The target is a response regulatory domain-containing protein from the bacterial family Paracoccaceae.

Target sequence: MCAENSAAATKSPSVRAGDRILAIDCLPTLATSIEAIGFGPLVHARHDHLDARLLAKVMPDLIVAPLLAPGFDAIELSETLHRLGFRGRFVVFAPSLPNARTVTAELRAHCPALAIDLIQIDAS

The binder is a nanobody, starting from: QVQLQESGGGLVQAGGSLRLSCAASGSDVSKNIVTWYRQAPGKQREWVATMFTDGRTRYASSVEGRFTLSRDNAKNTVYLQMNSLKPEDTAVYYCNLLKNFQLYWGQGTQVTVSS

The two are predicted to dock like this:
């Protein structure tokens, strides 16, 4: 479980000029879409290669990942990121969900130390 | 089939304003991410602004504070209000819609800002 952090940040997903963006377990079609909506360029990695060395090398301002990936989900990823000392912005991409606000709230409650947001991409 | 049509471009003096429209058919702008790009002669296509399905917006740093996205779901249209225009904003402006990981592009509308 992640330690709590007081975050009064806006809920808007944002990428600032010069942001370093690390994409974890993003398949090529998802990665292309993420870049196309203004989240780029991406540095790509798999979750099983995510460690302190990778974070120190990339020094990401923002991490992006799918809600679900083979062998990993966004809750597990948030725990790993927190354990590795990442405290930045974490944007989770998901298909259209009827309960997206609830899913977002659960992600944030699980790891309040991160600035978590969810963006729906229609994948149907 | 998803189709997009941009409109509202034209010639304007520096400091002026224009409102671009991106009208969609074949898909709802409220259910798909809509993005504006621009391309000036001899330059790479540049991301300008994105309207997310929940109505949140994002802007490139070069236009933040001057450009504003809005959406009219009844007309199935996304607008880009461009204020305080500069000659550097001269470009063909394109909108796209992201659906099923595919991008659907409009034909573009020319914006020319004279000094």
């Amino acid at each position: 479980m992640c330690a709590e952090n007081s975050a009064a940040a806006t809920k808007s997903p944002s990428v600032r000029a010069g942001d370093r963006i690390l994409a974890i377990d993003c398949l090529p079609t998802l990665a292309t879409s993420i870049e196309a909506i203004g989240f780029g360029p991406l540095v790509h990695a798999r979750h099983d290669h995510l460690d302190a060395r990778l974070l120190a090398k990339v020094m990401p301002d923002l991490i992006v990942a799918p809600l679900l990936a083979p062998g990993f989900d966004a809750i597990e990823l948030s725990e790993t990121l927190h354990r590795l000392g990442f405290r930045g912005r974490f944007v989770v991409f998901a298909p259209s969900l009827p309960n997206a606000r609830t899913v977002t709230a659960e992600l944030r409650a699980h790891c309040p130390a991160l600035a978590i947001d969810l963006i729906q991409i229609d994948a149907s | 089939q998803v189709q997009l049509q941009e409109s509202g471009g034209g010639l304007v003096q520096a400091g002026g304003s224009l409102r671009l429209s991106c009208a969609a058919s074949g898909s709802d702008v409220s259910k798909n991410i809509v993005t504006w790009y621009r391309q000036a002669p001899g330059k790479q296509r540049e991301w300008v602004a994105t309207m997310f399905t929940d109505g949140r917006t994002r802007y490139a740093s070069s236009v933040e504070g001057r450009f504003t996205l809005s959406r009219d779901n009844a007309k199935n249209t996304v607008y880009l209000q461009m204020n305080s225009l500069k000659p550097e904003d001269t470009a063909v402006y394109y909108c796209n819609l992201l659906k099923n990981f595919q991008l659907y592009w409009g034909q573009g509308t020319q914006v020319t800002v004279s000094s």

The site on the target combines a helical face from T29 to I37, the adjoining G38 and F39, a strand and loop from D117 to S124, and a loop from T10 to A17. Numbering runs sequentially along each chain and follows no antibody scheme. All structures and outcomes here are computed, and none has been confirmed by experiment. Each mutant is made from, and compared with, the best design so far, called the incumbent.

## Mutant 1: R58K and K99R

Binder R58, in CDR2, lies against target P13, S14, V15 and F39 and hydrogen-bonds to the backbone of V15, I37 and G38. Binder K99, in CDR3, grazes target D122. Predicted affinity after R58K and K99R stands far below the incumbent's. No reliable bound structure emerges. Both edits keep a positive charge, so charge alone appears insufficient.

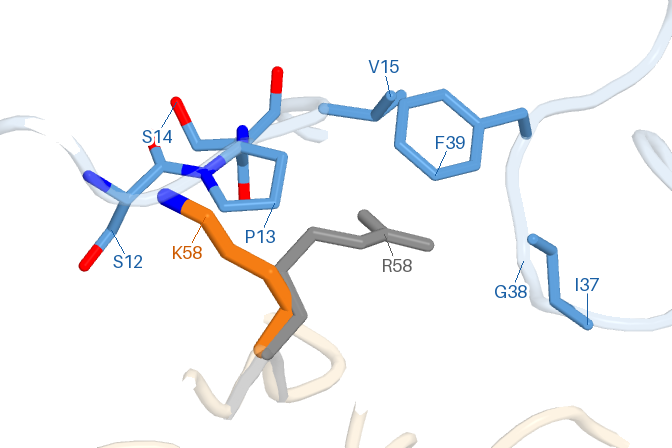
R58K is overlaid on the incumbent's pose near target P13, V15 and F39, with the old side chain gray, the new one orange and target residues blue. Here and below, any dashes link polar atoms that lie close in one sampled model; only those that persist from model to model count as bonds in the text.

## Mutant 2: R56H and F101V

Binder R56, in CDR2, touches target K11 and P13, forms a salt bridge with D117 and hydrogen-bonds to the L118 backbone. Binder F101, in CDR3, rests on target T29 and L30. With R56H and F101V, the binder's predicted hold loosens sharply. Its placement becomes uncertain, and either shortened side chain could be responsible.

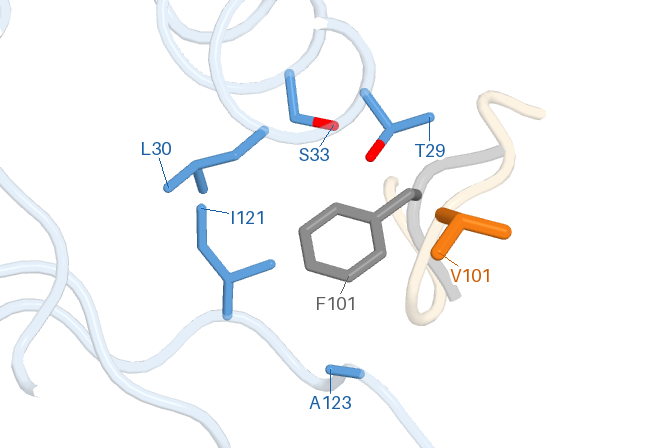
F101V is overlaid on the incumbent's pose beside target T29 and L30.

## Mutant 3: I33Y and K99N

Binder I33, in CDR1, sits against target I37 and I121, while binder K99 is peripheral. Modelled binding with I33Y and K99N worsens greatly. No new contacts can be trusted. Tyrosine may crowd the two target isoleucines, though its effect is not isolated.

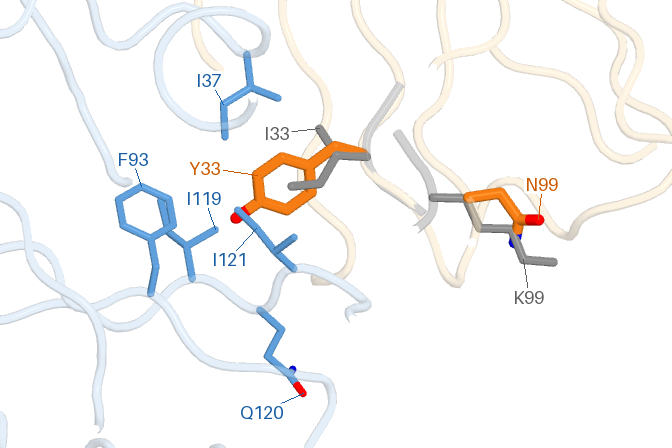
I33Y and K99N are overlaid on the incumbent's pose near target I37 and I121.

## Mutant 4: R56L and L98F

Binder R56 pairs with target D117, and binder L98, in CDR3, contacts target S33 and I121. The predicted grip of the R56L and L98F mutant loosens markedly, leaving no dependable pose. Leucine cannot form a salt bridge and phenylalanine adds bulk, so either might contribute.

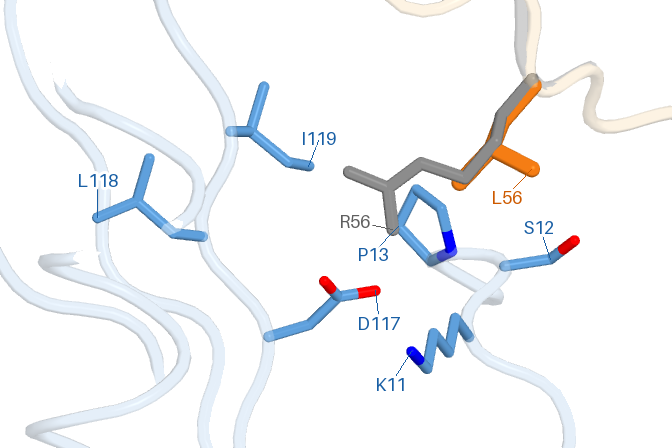
R56L is overlaid on the incumbent's pose near target P13 and D117.

## Mutant 5: R56S

This edit alone replaces the arginine that spans target P13, D117 and L118. Introducing R56S is expected to lower binding steeply. The complex is no longer well defined, plausibly because serine is too short to span the gap and carries no charge.

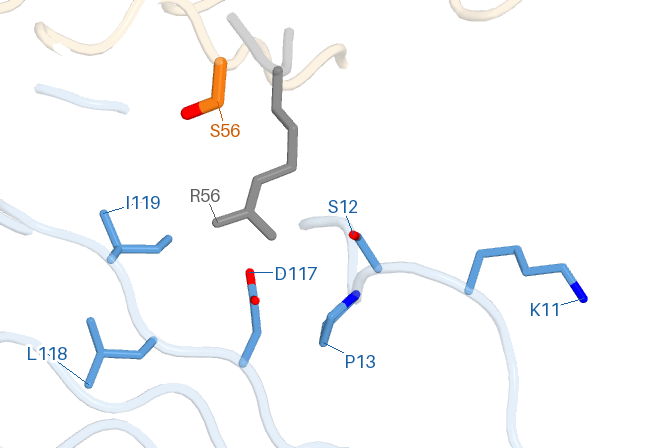
R56S is shown with target P13, D117 and L118.

## Mutant 6: L98G

Glycine removes the side chain that meets target S33 and I121. Carrying L98G, the nanobody is predicted to bind far less readily. It finds no convincing placement. Lost hydrophobic packing and a more flexible CDR3 are both possible causes.

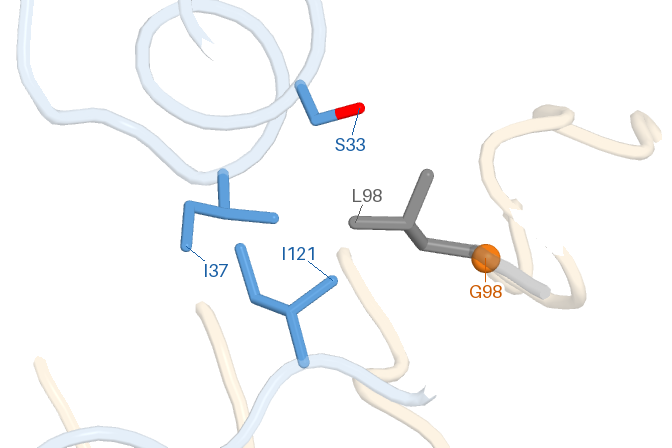
L98G is overlaid on the incumbent's pose near target S33, I37 and I121.

## Mutant 7: N100V

Binder N100, in CDR3, only brushes target D122, A123 and S124. Computed affinity after N100V falls far below the incumbent's. The pose is unreliable, and such light original contacts do not explain the loss.

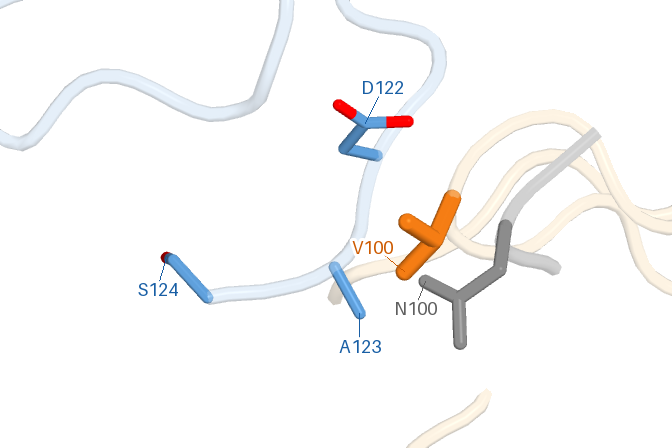
N100V is shown beside target D122, A123 and S124.

## Mutant 8: I33P and T53F

Binder I33 contacts target I37 and I121, and binder T53, in CDR2, skims target Q120. With I33P and T53F, the modelled hold loosens greatly, and the new contacts are uncertain. Proline might distort CDR1, or phenylalanine might fit poorly.

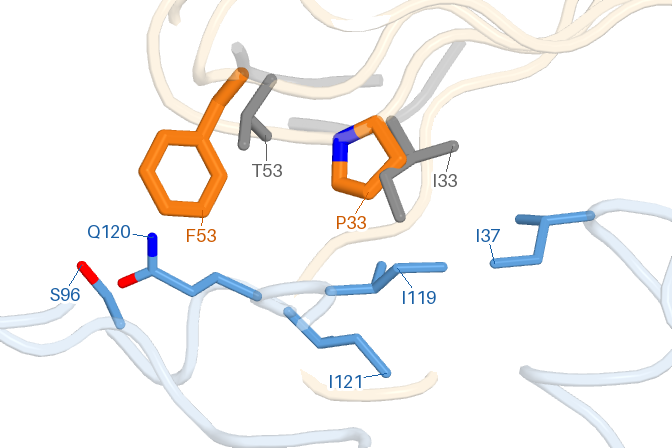
I33P and T53F are shown with target I37, Q120 and I121.

## Mutant 9: T35Y and L98I

Binder T35 lightly touches target A36 and I37, while binder L98 meets target S33 and I121. Predicted binding with T35Y and L98I worsens severely. No clear pose results. Tyrosine may lack room against the helix, or isoleucine's earlier branching may disturb the packing.

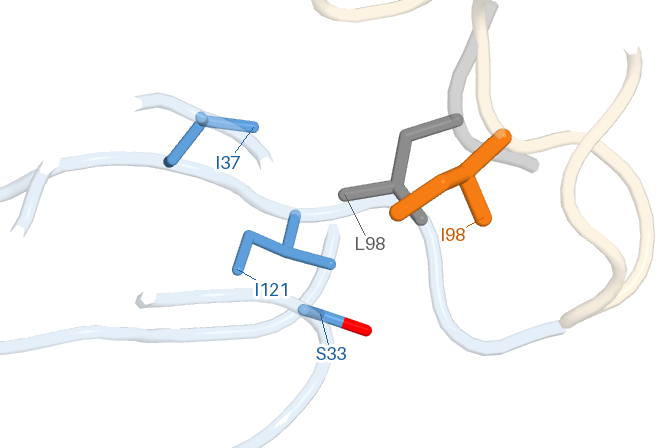
L98I is overlaid on the incumbent's pose near target S33 and I121.

## Mutant 10: N100T

Threonine replaces the asparagine at the edge of target D122 to S124. The computed grip of the N100T mutant loosens drastically, without a trustworthy structure. Threonine and valine both branch next to the backbone, so both may disfavor a loop shape that asparagine allows.

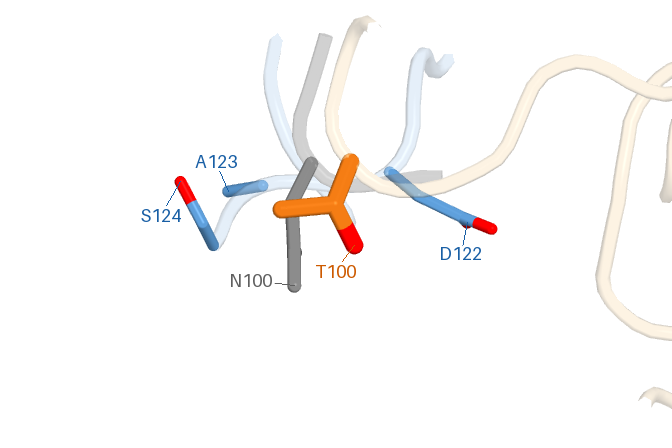
N100T is shown beside target D122, A123 and S124.

## Mutant 11: T53P and F101L

Binder T53 just reaches target Q120, and binder F101 covers target T29 and L30. Introducing T53P and F101L is predicted to lower binding greatly. The interface is unresolved. Proline may strain CDR2, or leucine, like valine earlier, may cover the helix less well than a ring.

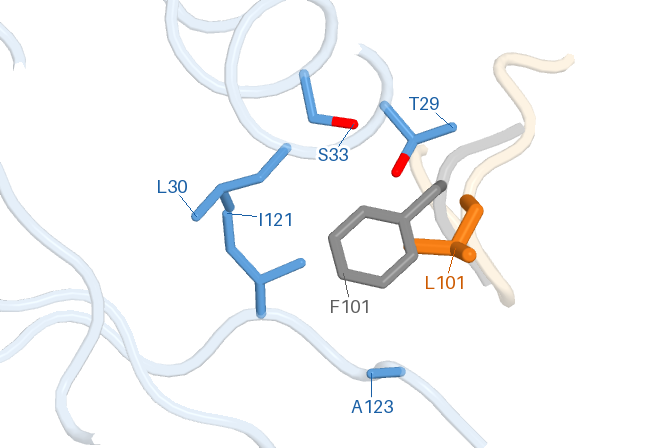
F101L is overlaid on the incumbent's pose beside target T29 and L30.

## Mutant 12: R56F

An aromatic ring replaces the arginine bonded to target D117 and L118. Carrying R56F, the nanobody is expected to bind much less readily. Its position is again uncertain. Bulk apparently cannot substitute for arginine's polar interactions.

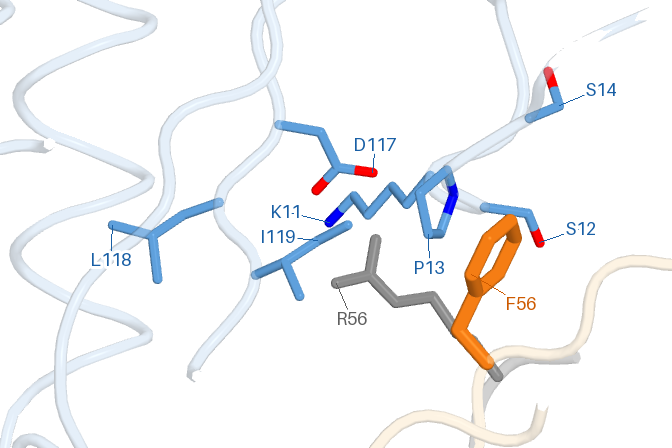
R56F is overlaid on the incumbent's pose near target P13, D117 and L118.

## Mutant 13: R56W and L98D

Binder R56 offsets the charge of target D117, and binder L98 lies against target S33 and I121. Predicted affinity after R56W and L98D stands far below the incumbent's. No credible pose remains. Losing the salt bridge and placing a charge beside target I121 could each be costly.

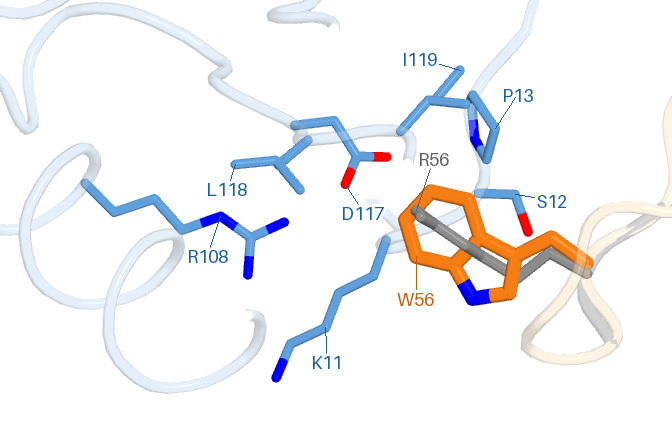
R56W is overlaid on the incumbent's pose near target P13, R108 and D117.

## Mutant 14: R56Q

Glutamine, polar but neutral, replaces the arginine facing target D117 and L118. With R56Q, the predicted hold loosens sharply, and no contacts can be assigned. Together with serine and phenylalanine, this suggests that the position needs arginine's charge, its reach, or both.

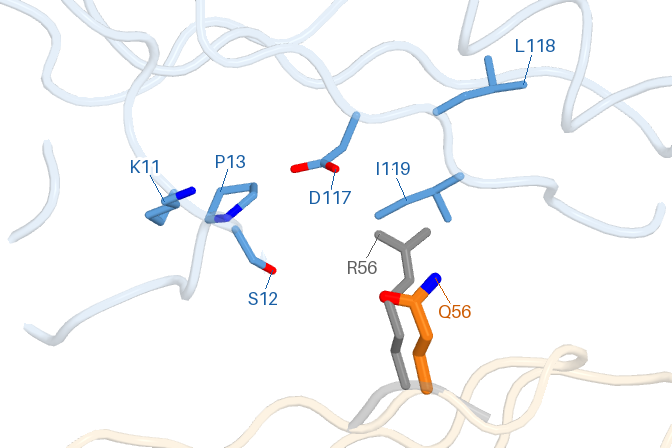
R56Q is shown with target P13, D117 and L118.

## Mutant 15: T53L and Q102E

The incumbent is still the starting design. Its T53 grazes target Q120, and its Q102, in CDR3, has no consistent target contact. Predicted binding with T53L and Q102E improves, and both edits carry forward in a new incumbent.

Binder L53 now packs against target Q120, while binder E102 still makes no steady contact. Meanwhile, binder R58 loses its packing with target V15 and its hydrogen bonds to the V15 and I37 backbone. Leucine's larger nonpolar surface may explain the gain, but the two edits are not separated. Phenylalanine and proline at this position also came with other edits, so they cannot be ranked against leucine.

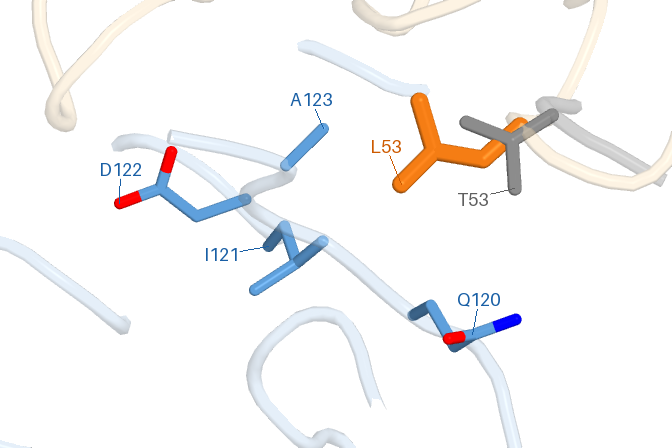
T53L is shown beside target Q120, I121 and D122.

## Mutant 16: R58M

In the incumbent, binder R58 rests only against target S14. The predicted grip of the R58M mutant tightens greatly, and it becomes the incumbent.

Binder M58 nestles against target P13, S14, V15, G38 and F39. Binder W47 and T50 also gain packing with target I37, and binder F52 with target P13. Flexible, uncharged methionine probably suits this largely nonpolar patch better than an arginine that has lost its hydrogen bonds. The earlier lysine kept the charge, which fits this reading, although it came with a second edit and in a different background.

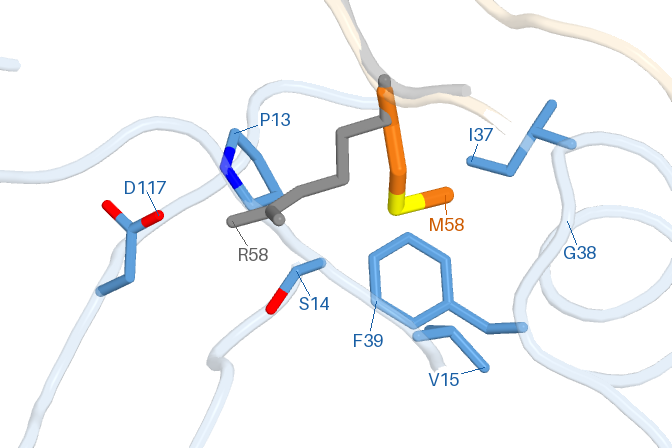
R58M is shown among target P13, S14, V15, G38 and F39.

## What the target wants

The best design overall carries T53L, R58M and Q102E. It has a confidently modelled interface and is predicted to bind far better than the start.

Final sequence: QVQLQESGGGLVQAGGSLRLSCAASGSDVSKNIVTWYRQAPGKQREWVATMFLDGRTMYASSVEGRFTLSRDNAKNTVYLQMNSLKPEDTAVYYCNLLKNFELYWGQGTQVTVSS

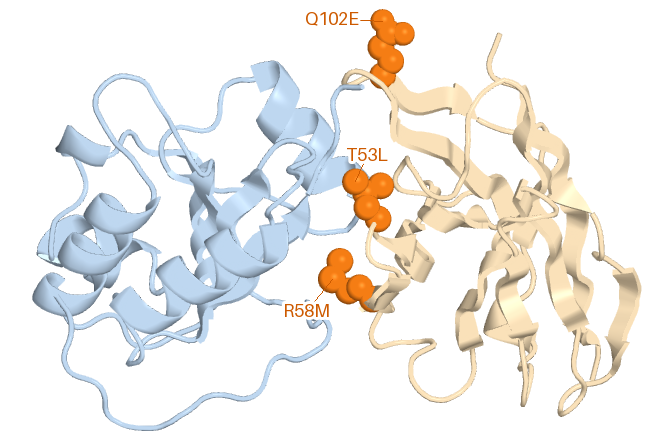
The final complex shows the target in pale blue and the binder in pale orange, with T53L, R58M and Q102E as orange spheres.

The predictions favor a binder with a charged anchor amid nonpolar packing. The anchor is binder R56, paired with target D117 and hydrogen-bonded to the K11 and L118 backbone. Nearby, they favor methionine at binder position 58 for the patch around target V15 and F39 and, less certainly, leucine at 53 against target Q120.

Along the target helix and I121, the favored design keeps the binder's hydrophobic I33, L98, F101 and L103, though only L98 is tested alone. Binder Y37, T50 and S61 hydrogen-bond to the target backbone, and binder W47 and F52 add aromatic packing, but none of these five is varied.

In the binder, the predictions argue against replacing R56, stripping away the L98 side chain, or putting valine or threonine in place of N100, however slight its contacts look.